Interviewer: How does an antibody grip a helical surface where acidic side chains sit among leucines, threonines and an arginine? That is the problem posed by this BON domain-containing protein from Rhodothermus.

The target reads: MTLGHSPSPSHTASDHALALRLARVLEQIPACAIHVYVVEGHVTLCGRVASEDVLTQLLERVRTTPGVRSVKSSVHVLSTTPPISPLGI

The starting antibody Fv reads: VH: EVQLVESGGGLVQPGGSLRLSCAASGFTLSSFHMHWVRQAPGKGLEWVARINPSSGDSRYADSVKGRFTISADTSKNTAYLQMNSLRAEDTAVYYCARALGTTPYSERLFLYWGQGTLVTVSS VL: DIQMTQSPSSLSASVGDRVTITCRASQDLYDNNFNLLAWYQQKPGKAPKLLIYWADELKSGVPSRFSGSGSGTDFTLTISSLQPEDFATYYCQQGYSDTPTFGQGTKVEIK

Computed backbone of the complex, before any changes:
């Protein structure tokens, strides 16, 4: 494996810069556990948030971040009630 | 859990008045725009009014301007719709609705709705 | 005011059918990566329920058989495989202007 040359800048450099901007955005949103994937300004989000309001805030902030061309979300709102068998109690 | 509960509907004669209430729980009223949307029997949805409870800024549909006043009491977490000079065409179920979010991209879309309260304007 | 026109006004379909409802706005609803359009479901005697916002964003908890598409002035709600609980009236609504407006509604009935 020859790694003596810089990686192609086409997707890596600009996608990396956008991913860093999005990471800063996500730090500002409380109770957020989100993974971000960026390809040519197309953003995919996956993970979990605590409420619909947090999800809406997250999606607005991501869509308005410079360089974002589209957003696809697989983010789920958590239930606060864990599954518990009534018979096991 | 977010809940909106409307009350104050009833039967009123033309020219009369009613005050509708929208009691909110599960969120702070001052954080979101609140809206009233109505539906005449067998008809579609019609937006009526909106308030920003933190500033008191309000907007109205042309059909109700000068007759209806939207307000909010943040200490009671409750929005209101004062309806004056009522007409037969104001007969509808009145819903309160909370905005989707807090920005121009979300403040005029409706995430949570109450169950509605019926206002009947009839002689 | 922005006029919202839905088509069809009503339709009959069987469980398992693919259903498509269209909504046309009299003005462009696009702003800064947002199409300011929502879809609501309403069952008789019940309040409307948000299904989709920003034209294509599925609200949390809404089944994945619902999807939204379109941009600008032309929008579509699709139910990929109609279920018994999907018989309802569907409304589009623009949130672009200070005076939100709804389409006239589309009633989906069992065949």
């Amino acid at each position: 494996m020859t790694l003596g040359h810089s990686p192609s800048p086409s997707h890596t450099a600009s996608d990396h810069a956008l991913a860093l901007r999005l990471a800063r955005v996500l730090e500002q949103i409380p109770a957020c556990a989100i993974h971000v994937y960026v390809v040519e300004g197309h953003v995919t989000l996956c993970g979990r948030v605590a409420s619909e309001d947090v999800l809406t805030q997250l999606l607005e902030r991501v869509r308005t971040t410079p360089g974002v061309r589209s957003v696809k979300s697989s983010v789920h709102v958590l239930s606060t009630t864990p599954p518990i068998s009534p018979l096991g109690i | 859990e977010v809940q909106l509960v409307e009350s104050g509907g009833g039967l009123v004669q033309p020219g009369g008045s009613l005050r509708l209430s929208c009691a909110a729980s599960g969120f702070t009223l001052s954080s979101f725009h609140m809206h009233w949307v109505r539906q005449a029997p067998g008809k579609g949805l019609e937006w009526v009014a909106r308030i920003n409870p933190s500033s008191g800024d309000s907007r109205y549909a042309d059909s109700v301007k000068g007759r209806f006043t939207i307000s909010a009491d943040t200490s009671k977490n409750t929005a209101y719709l004062q309806m004056n000079s009522l007409r037969a065409e104001d007969t509808a179920v009145y819903y309160c609705a909370r905005a989707l979010g807090t920005t121009p991209y979300s403040e005029r879309l409706f995430l949570y709705w109450g169950q509605g309260t019926l206002v009947t304007v009839s002689s | 005011d922005i006029q919202m026109t839905q088509s069809p006004s009503s339709l009959s379909a069987s469980v398992g059918d693919r259903v498509t409802i269209t909504c046309r706005a009299s003005q462009d609803l696009y702003d800064n990566n947002f199409n300011l359009l929502a879809w609501y479901q309403q069952k008789p005697g019940k309040a409307p329920k948000l299904l989709i916002y920003w034209a294509d964003e599925l609200k949390s908890g809404v089944p994945s058989r619902f999807s939204g598409s379109g941009s600008g002035t032309d929008f579509t709600l699709t139910i990929s495989s109609l279920q018994p609980e999907d018989f309802a009236t569907y409304y589009c609504q623009q949130g672009y202007s200070d005076t939100p407006t709804f389409g006239q509604g589309t009633k989906v009935e069992i065949k």

Designer: It has to accommodate charged and greasy groups side by side. Every structure and outcome here is a computed prediction, not a measurement. H: and L: mark the antibody's heavy and light chains, each numbered sequentially, and target residues have no prefix.

Interviewer: What does H:Y105L do? That CDR-H3 tyrosine rests against T64.

Designer: Predicted binding is weaker. Leucine only grazes E60 and T64, and L:N33 loses its hydrogen bond to the V68 backbone. The shorter side chain probably fills the space less well.

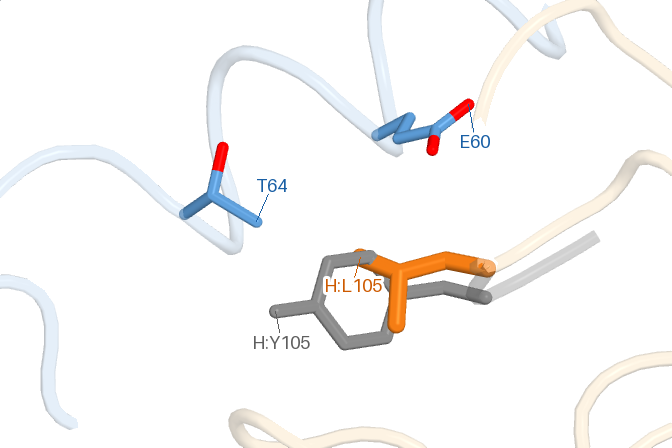
H:Y105L near E60 and T64, with the old side chain gray, the new one orange and target residues blue. Each close-up shows one of several predicted models, with close polar atoms joined by dashes; a bond that most other predictions lack is treated as absent in the text.

Interviewer: And H:T103R, where the CDR-H3 threonine lies against E60 and hydrogen-bonds to it?

Designer: Predicted affinity falls sharply, and no reliable complex emerges. Arginine complements glutamate in charge, but may be too long for such a close contact.

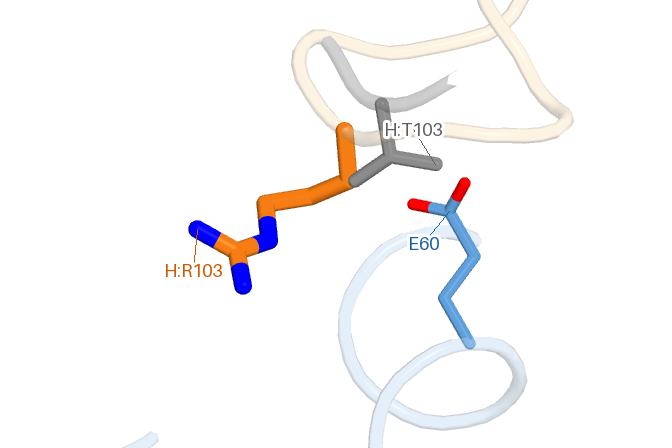
H:T103R near E60, with the variant laid onto the earlier pose.

Interviewer: L:K59A shortens a CDR-L2 lysine that just brushes E52. What follows?

Designer: Predicted binding is much weaker, with no dependable pose. So faint a contact hardly explains that, though positive charge near E52 may matter.

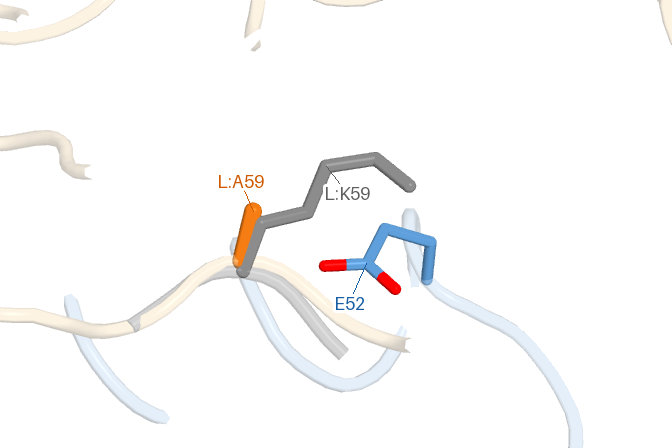
L:K59A near E52, with the variant overlaid on the earlier pose.

Interviewer: What about H:S106Y? This CDR-H3 serine also hydrogen-bonds to E60.

Designer: There is a large fall in predicted affinity, and the binder's placement becomes uncertain. Tyrosine keeps a hydroxyl, but its ring probably crowds the loop.

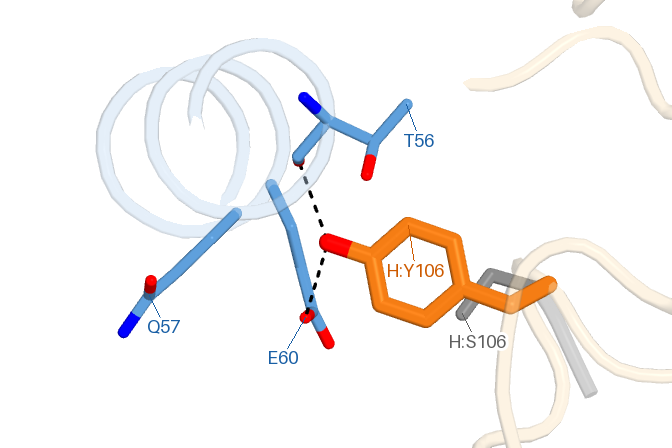
H:S106Y with target residues T56, Q57 and E60.

Interviewer: H:Y112P replaces a CDR-H3 tyrosine in faint contact with E52 and D53. How does it fare?

Designer: Predicted binding is far weaker, without a trustworthy pose. Proline restricts the backbone and lacks an amide hydrogen, so it may distort the loop's base.

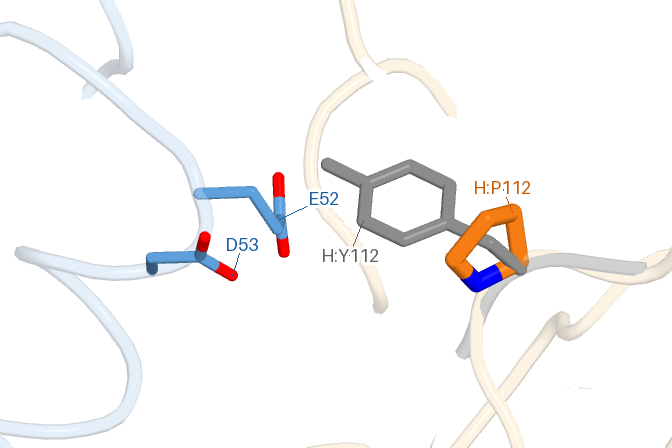
H:Y112P near E52 and D53, superposed on the earlier pose.

Interviewer: And H:R98W, at the CDR-H3 arginine that forms a salt bridge with D53?

Designer: Predicted affinity falls. The antibody docks differently, with tryptophan against the target's H11. The salt bridge plausibly helps set the original orientation.

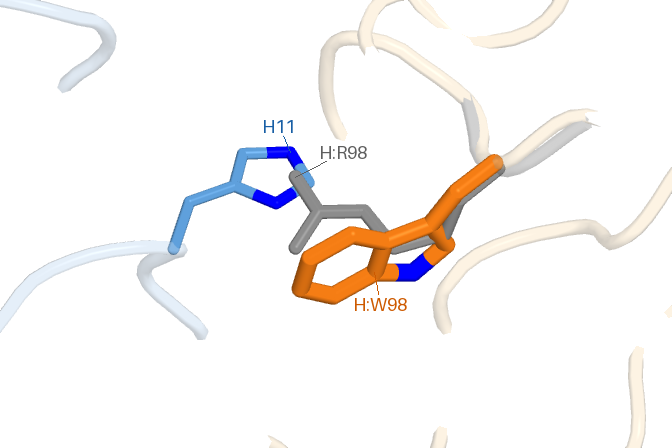
H:R98W near the target's H11, with the old binder laid onto the new pose.

Interviewer: What if H:T103K puts lysine in place of the threonine bonded to E60?

Designer: Predicted binding is again much weaker, and no pose is convincing. Two long, positive residues now give the same result, suggesting that fit matters more than charge here.

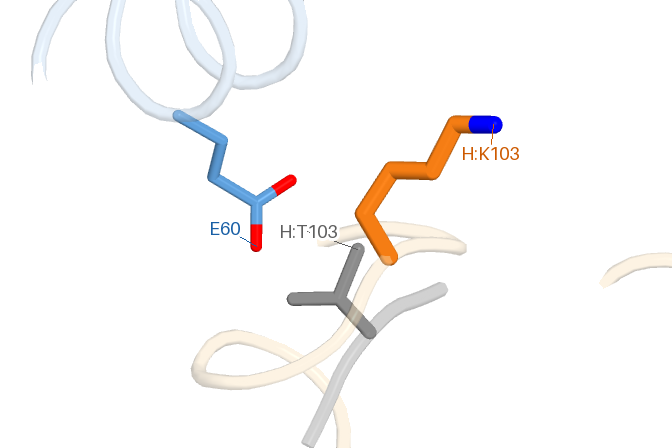
H:T103K near E60, overlaid on the earlier pose.

Interviewer: H:H33D + L:T99P changes residues in CDR-H1 and CDR-L3, neither in steady contact with the target. What happens?

Designer: Predicted affinity falls steeply, leaving no reliable pose. Contacts don't explain it, and either substitution could be disturbing the loops. The starting sequence remains the working design.

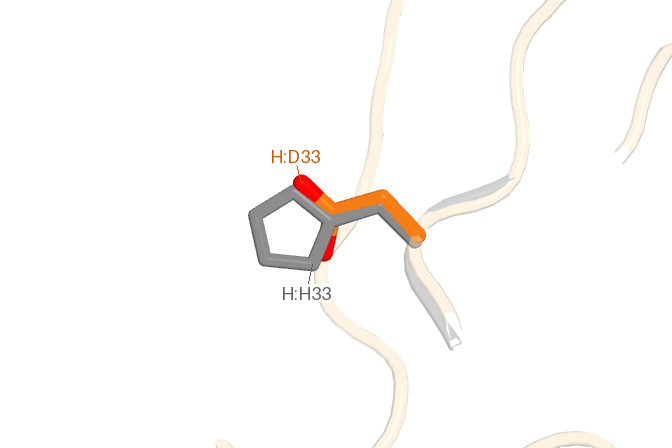
H:H33D laid onto the earlier pose, with no target residue close enough to draw.

Interviewer: What about H:Y105R + L:E57Q? The tyrosine rests on T64, while the CDR-L2 glutamate lies against L59 and forms a salt bridge with R63.

Designer: Predicted binding is stronger, and both substitutions enter the working design. H:R105 lies against E60 and forms a salt bridge with it, while L:Q57 stays on L59 and hydrogen-bonds to R63. L:K59 settles against E52, and the side chain of L:S60 bonds to it. Hydrogen bonds from H:S106 and the L:N33 and L:S60 backbones are lost. Both substitutions make the binder more positive, which may suit this acidic helix, but neither can take sole credit.

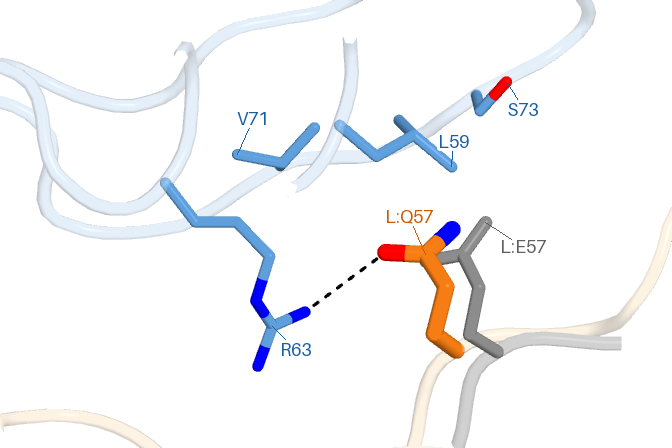
L:E57Q with target residues L59, R63, V71 and S73.

Interviewer: In CDR-L1, L:F34L replaces a ring that touches E60, R63 and T64. With what result?

Designer: Predicted affinity rises, so the leucine stays. It keeps R63 and T64 but leaves E60, and L:N32 now meets T64. H:R105 lies less closely against E60 yet keeps its salt bridge. A smaller hydrophobic group may let the loop seat better.

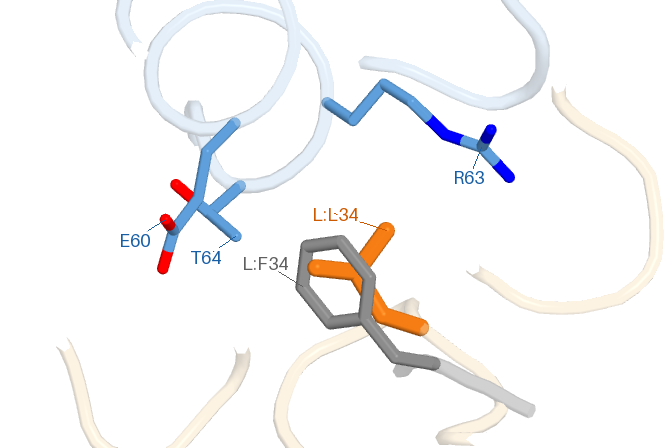
L:F34L with target residues E60, R63 and T64.

Interviewer: And H:R105N + L:N33E? The arginine pairs with E60, and the CDR-L1 asparagine hydrogen-bonds to the backbone of R63 and V68.

Designer: Predicted binding is far weaker, with no credible pose. The pair removes a salt bridge and swaps a hydrogen-bond donor for a negative charge, which backbone carbonyls would likely disfavor. Either could be responsible.

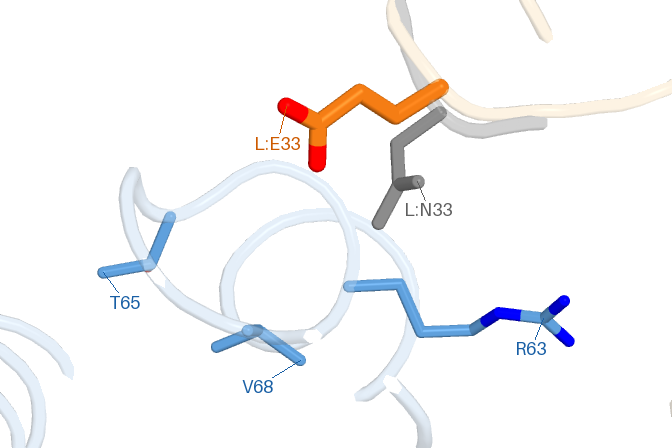
L:N33E near R63, T65 and V68, superposed on the earlier pose.

Interviewer: H:F32Y adds a hydroxyl to a CDR-H1 ring that skims D53. What does that do?

Designer: Predicted affinity is about level, so phenylalanine stays. Tyrosine does hydrogen-bond to D53, but that may only replace bonds to water.

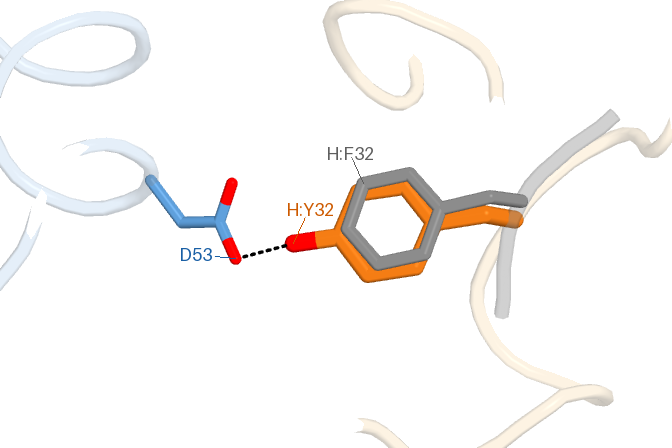
H:F32Y beside target residue D53.

Interviewer: What of L:Q57R + L:T99S? The glutamine touches L59 and bonds to R63, and the threonine has no steady contact.

Designer: Predicted binding is weaker, and neither is kept. L:R57 still touches L59, but the bond to R63 goes, as does the contact between L:W54 and R63. L:S99 stays clear of the target. Repulsion between the arginines is plausible, though the serine could contribute.

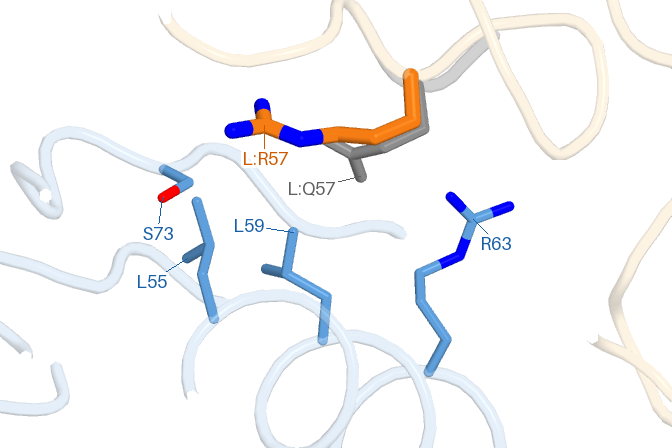
L:Q57R with target residues L55, L59, R63 and S73.

Interviewer: L:Y53R changes a framework tyrosine that lightly touches T56 and L59. How does that go?

Designer: Predicted affinity rises, and the arginine joins the working design. It forms a salt bridge with E52. R63 loses its contacts with L:W54, L:D56 and L:Q57, but the L:N33 backbone bonds to it again, and L:Q57 bonds to the V71 backbone. The new charge pair and backbone bonds apparently outweigh those losses.

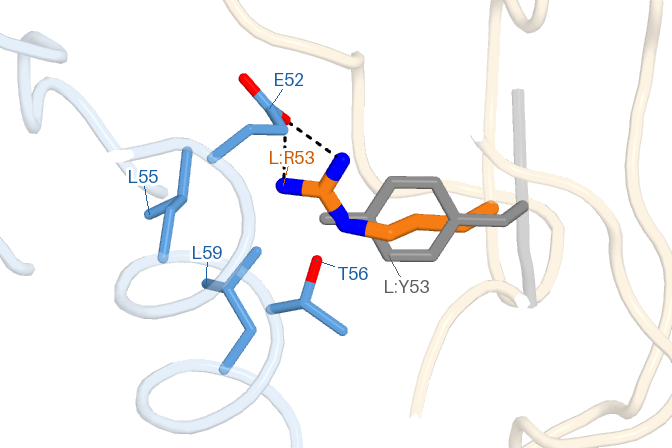
L:Y53R with target residues E52, L55, T56 and L59.

Interviewer: And L:S60G? This CDR-L2 serine rests on V77 and bonds to E52 through both backbone and side chain.

Designer: Predicted binding is essentially unchanged, and serine is retained. Glycine keeps only the backbone bond, while L:R53 gains a hydrogen bond to T56 and contact with L59. Those gains may compensate, or the serine side chain may add little.

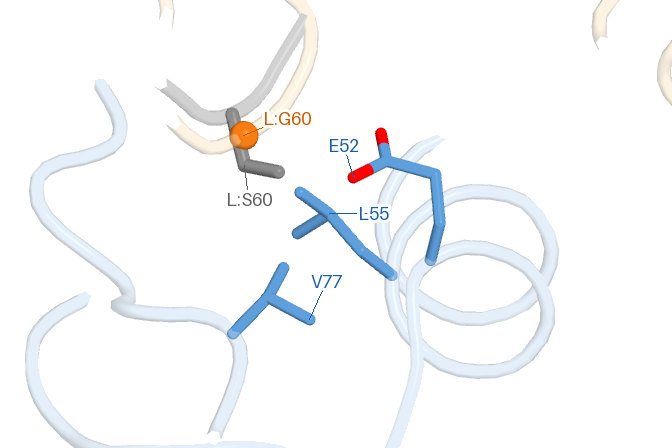
L:S60G with target residues E52, L55 and V77.

Interviewer: What about H:T103S + L:R53Y? The threonine touches and bonds to E60, and the arginine pairs with E52.

Designer: Predicted affinity falls. Serine keeps the hydrogen bond but loses the close packing, and tyrosine only skims T56 and L59. L:D56 and L:Q57 return to R63, while the two bonds gained alongside L:R53 disappear. Undoing L:Y53R probably explains some of the fall, and the serine's share is unknown.

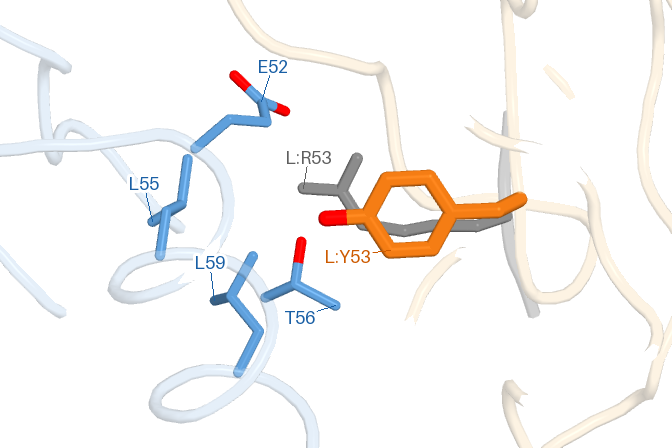
L:R53Y with target residues E52, L55, T56 and L59.

Interviewer: Which design comes out best overall?

Designer: The one carrying H:Y105R + L:F34L + L:Y53R + L:E57Q. Its predicted binding is far stronger than the starting design's, and its interface is modelled with confidence.

Its sequence is: VH: EVQLVESGGGLVQPGGSLRLSCAASGFTLSSFHMHWVRQAPGKGLEWVARINPSSGDSRYADSVKGRFTISADTSKNTAYLQMNSLRAEDTAVYYCARALGTTPRSERLFLYWGQGTLVTVSS VL: DIQMTQSPSSLSASVGDRVTITCRASQDLYDNNLNLLAWYQQKPGKAPKLLIRWADQLKSGVPSRFSGSGSGTDFTLTISSLQPEDFATYYCQQGYSDTPTFGQGTKVEIK

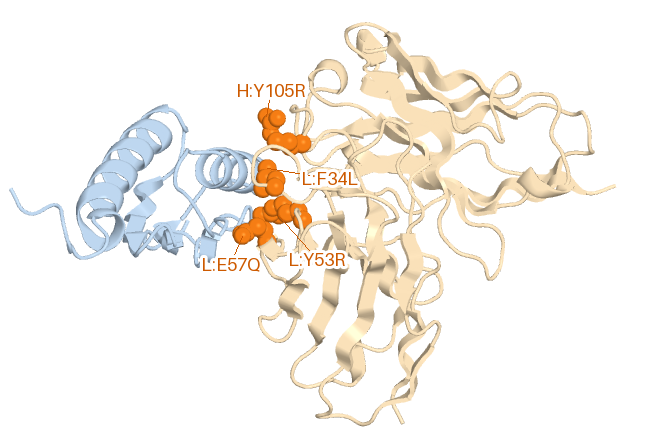
The final complex, with the target pale blue, the binder pale orange and side chains that differ from the start as orange spheres.

Interviewer: So what does this target want from a binder?

Designer: The predictions favor positive side chains that reach its acids: L:R53 and L:K59 at E52, H:R98 at D53 and H:R105 at E60. Close against E60, they favor a small hydroxyl-bearing residue, H:T103. Hydrophobic contact comes from H:L100, H:L111 and L:W54 along the helix, and from leucine in preference to phenylalanine at L:34, against R63 and T64. The neutral amides L:N33 and L:Q57 supply hydrogen bonds to exposed target backbone.

They argue against long or bulky residues at H:103 and H:106, proline at H:112, and stripping the charge from H:98 or L:59. Arginine at L:57 and acids at H:33 or L:33 are also suspect, though each appears only alongside another substitution. Positive charge seems to help where it has room and an acidic partner.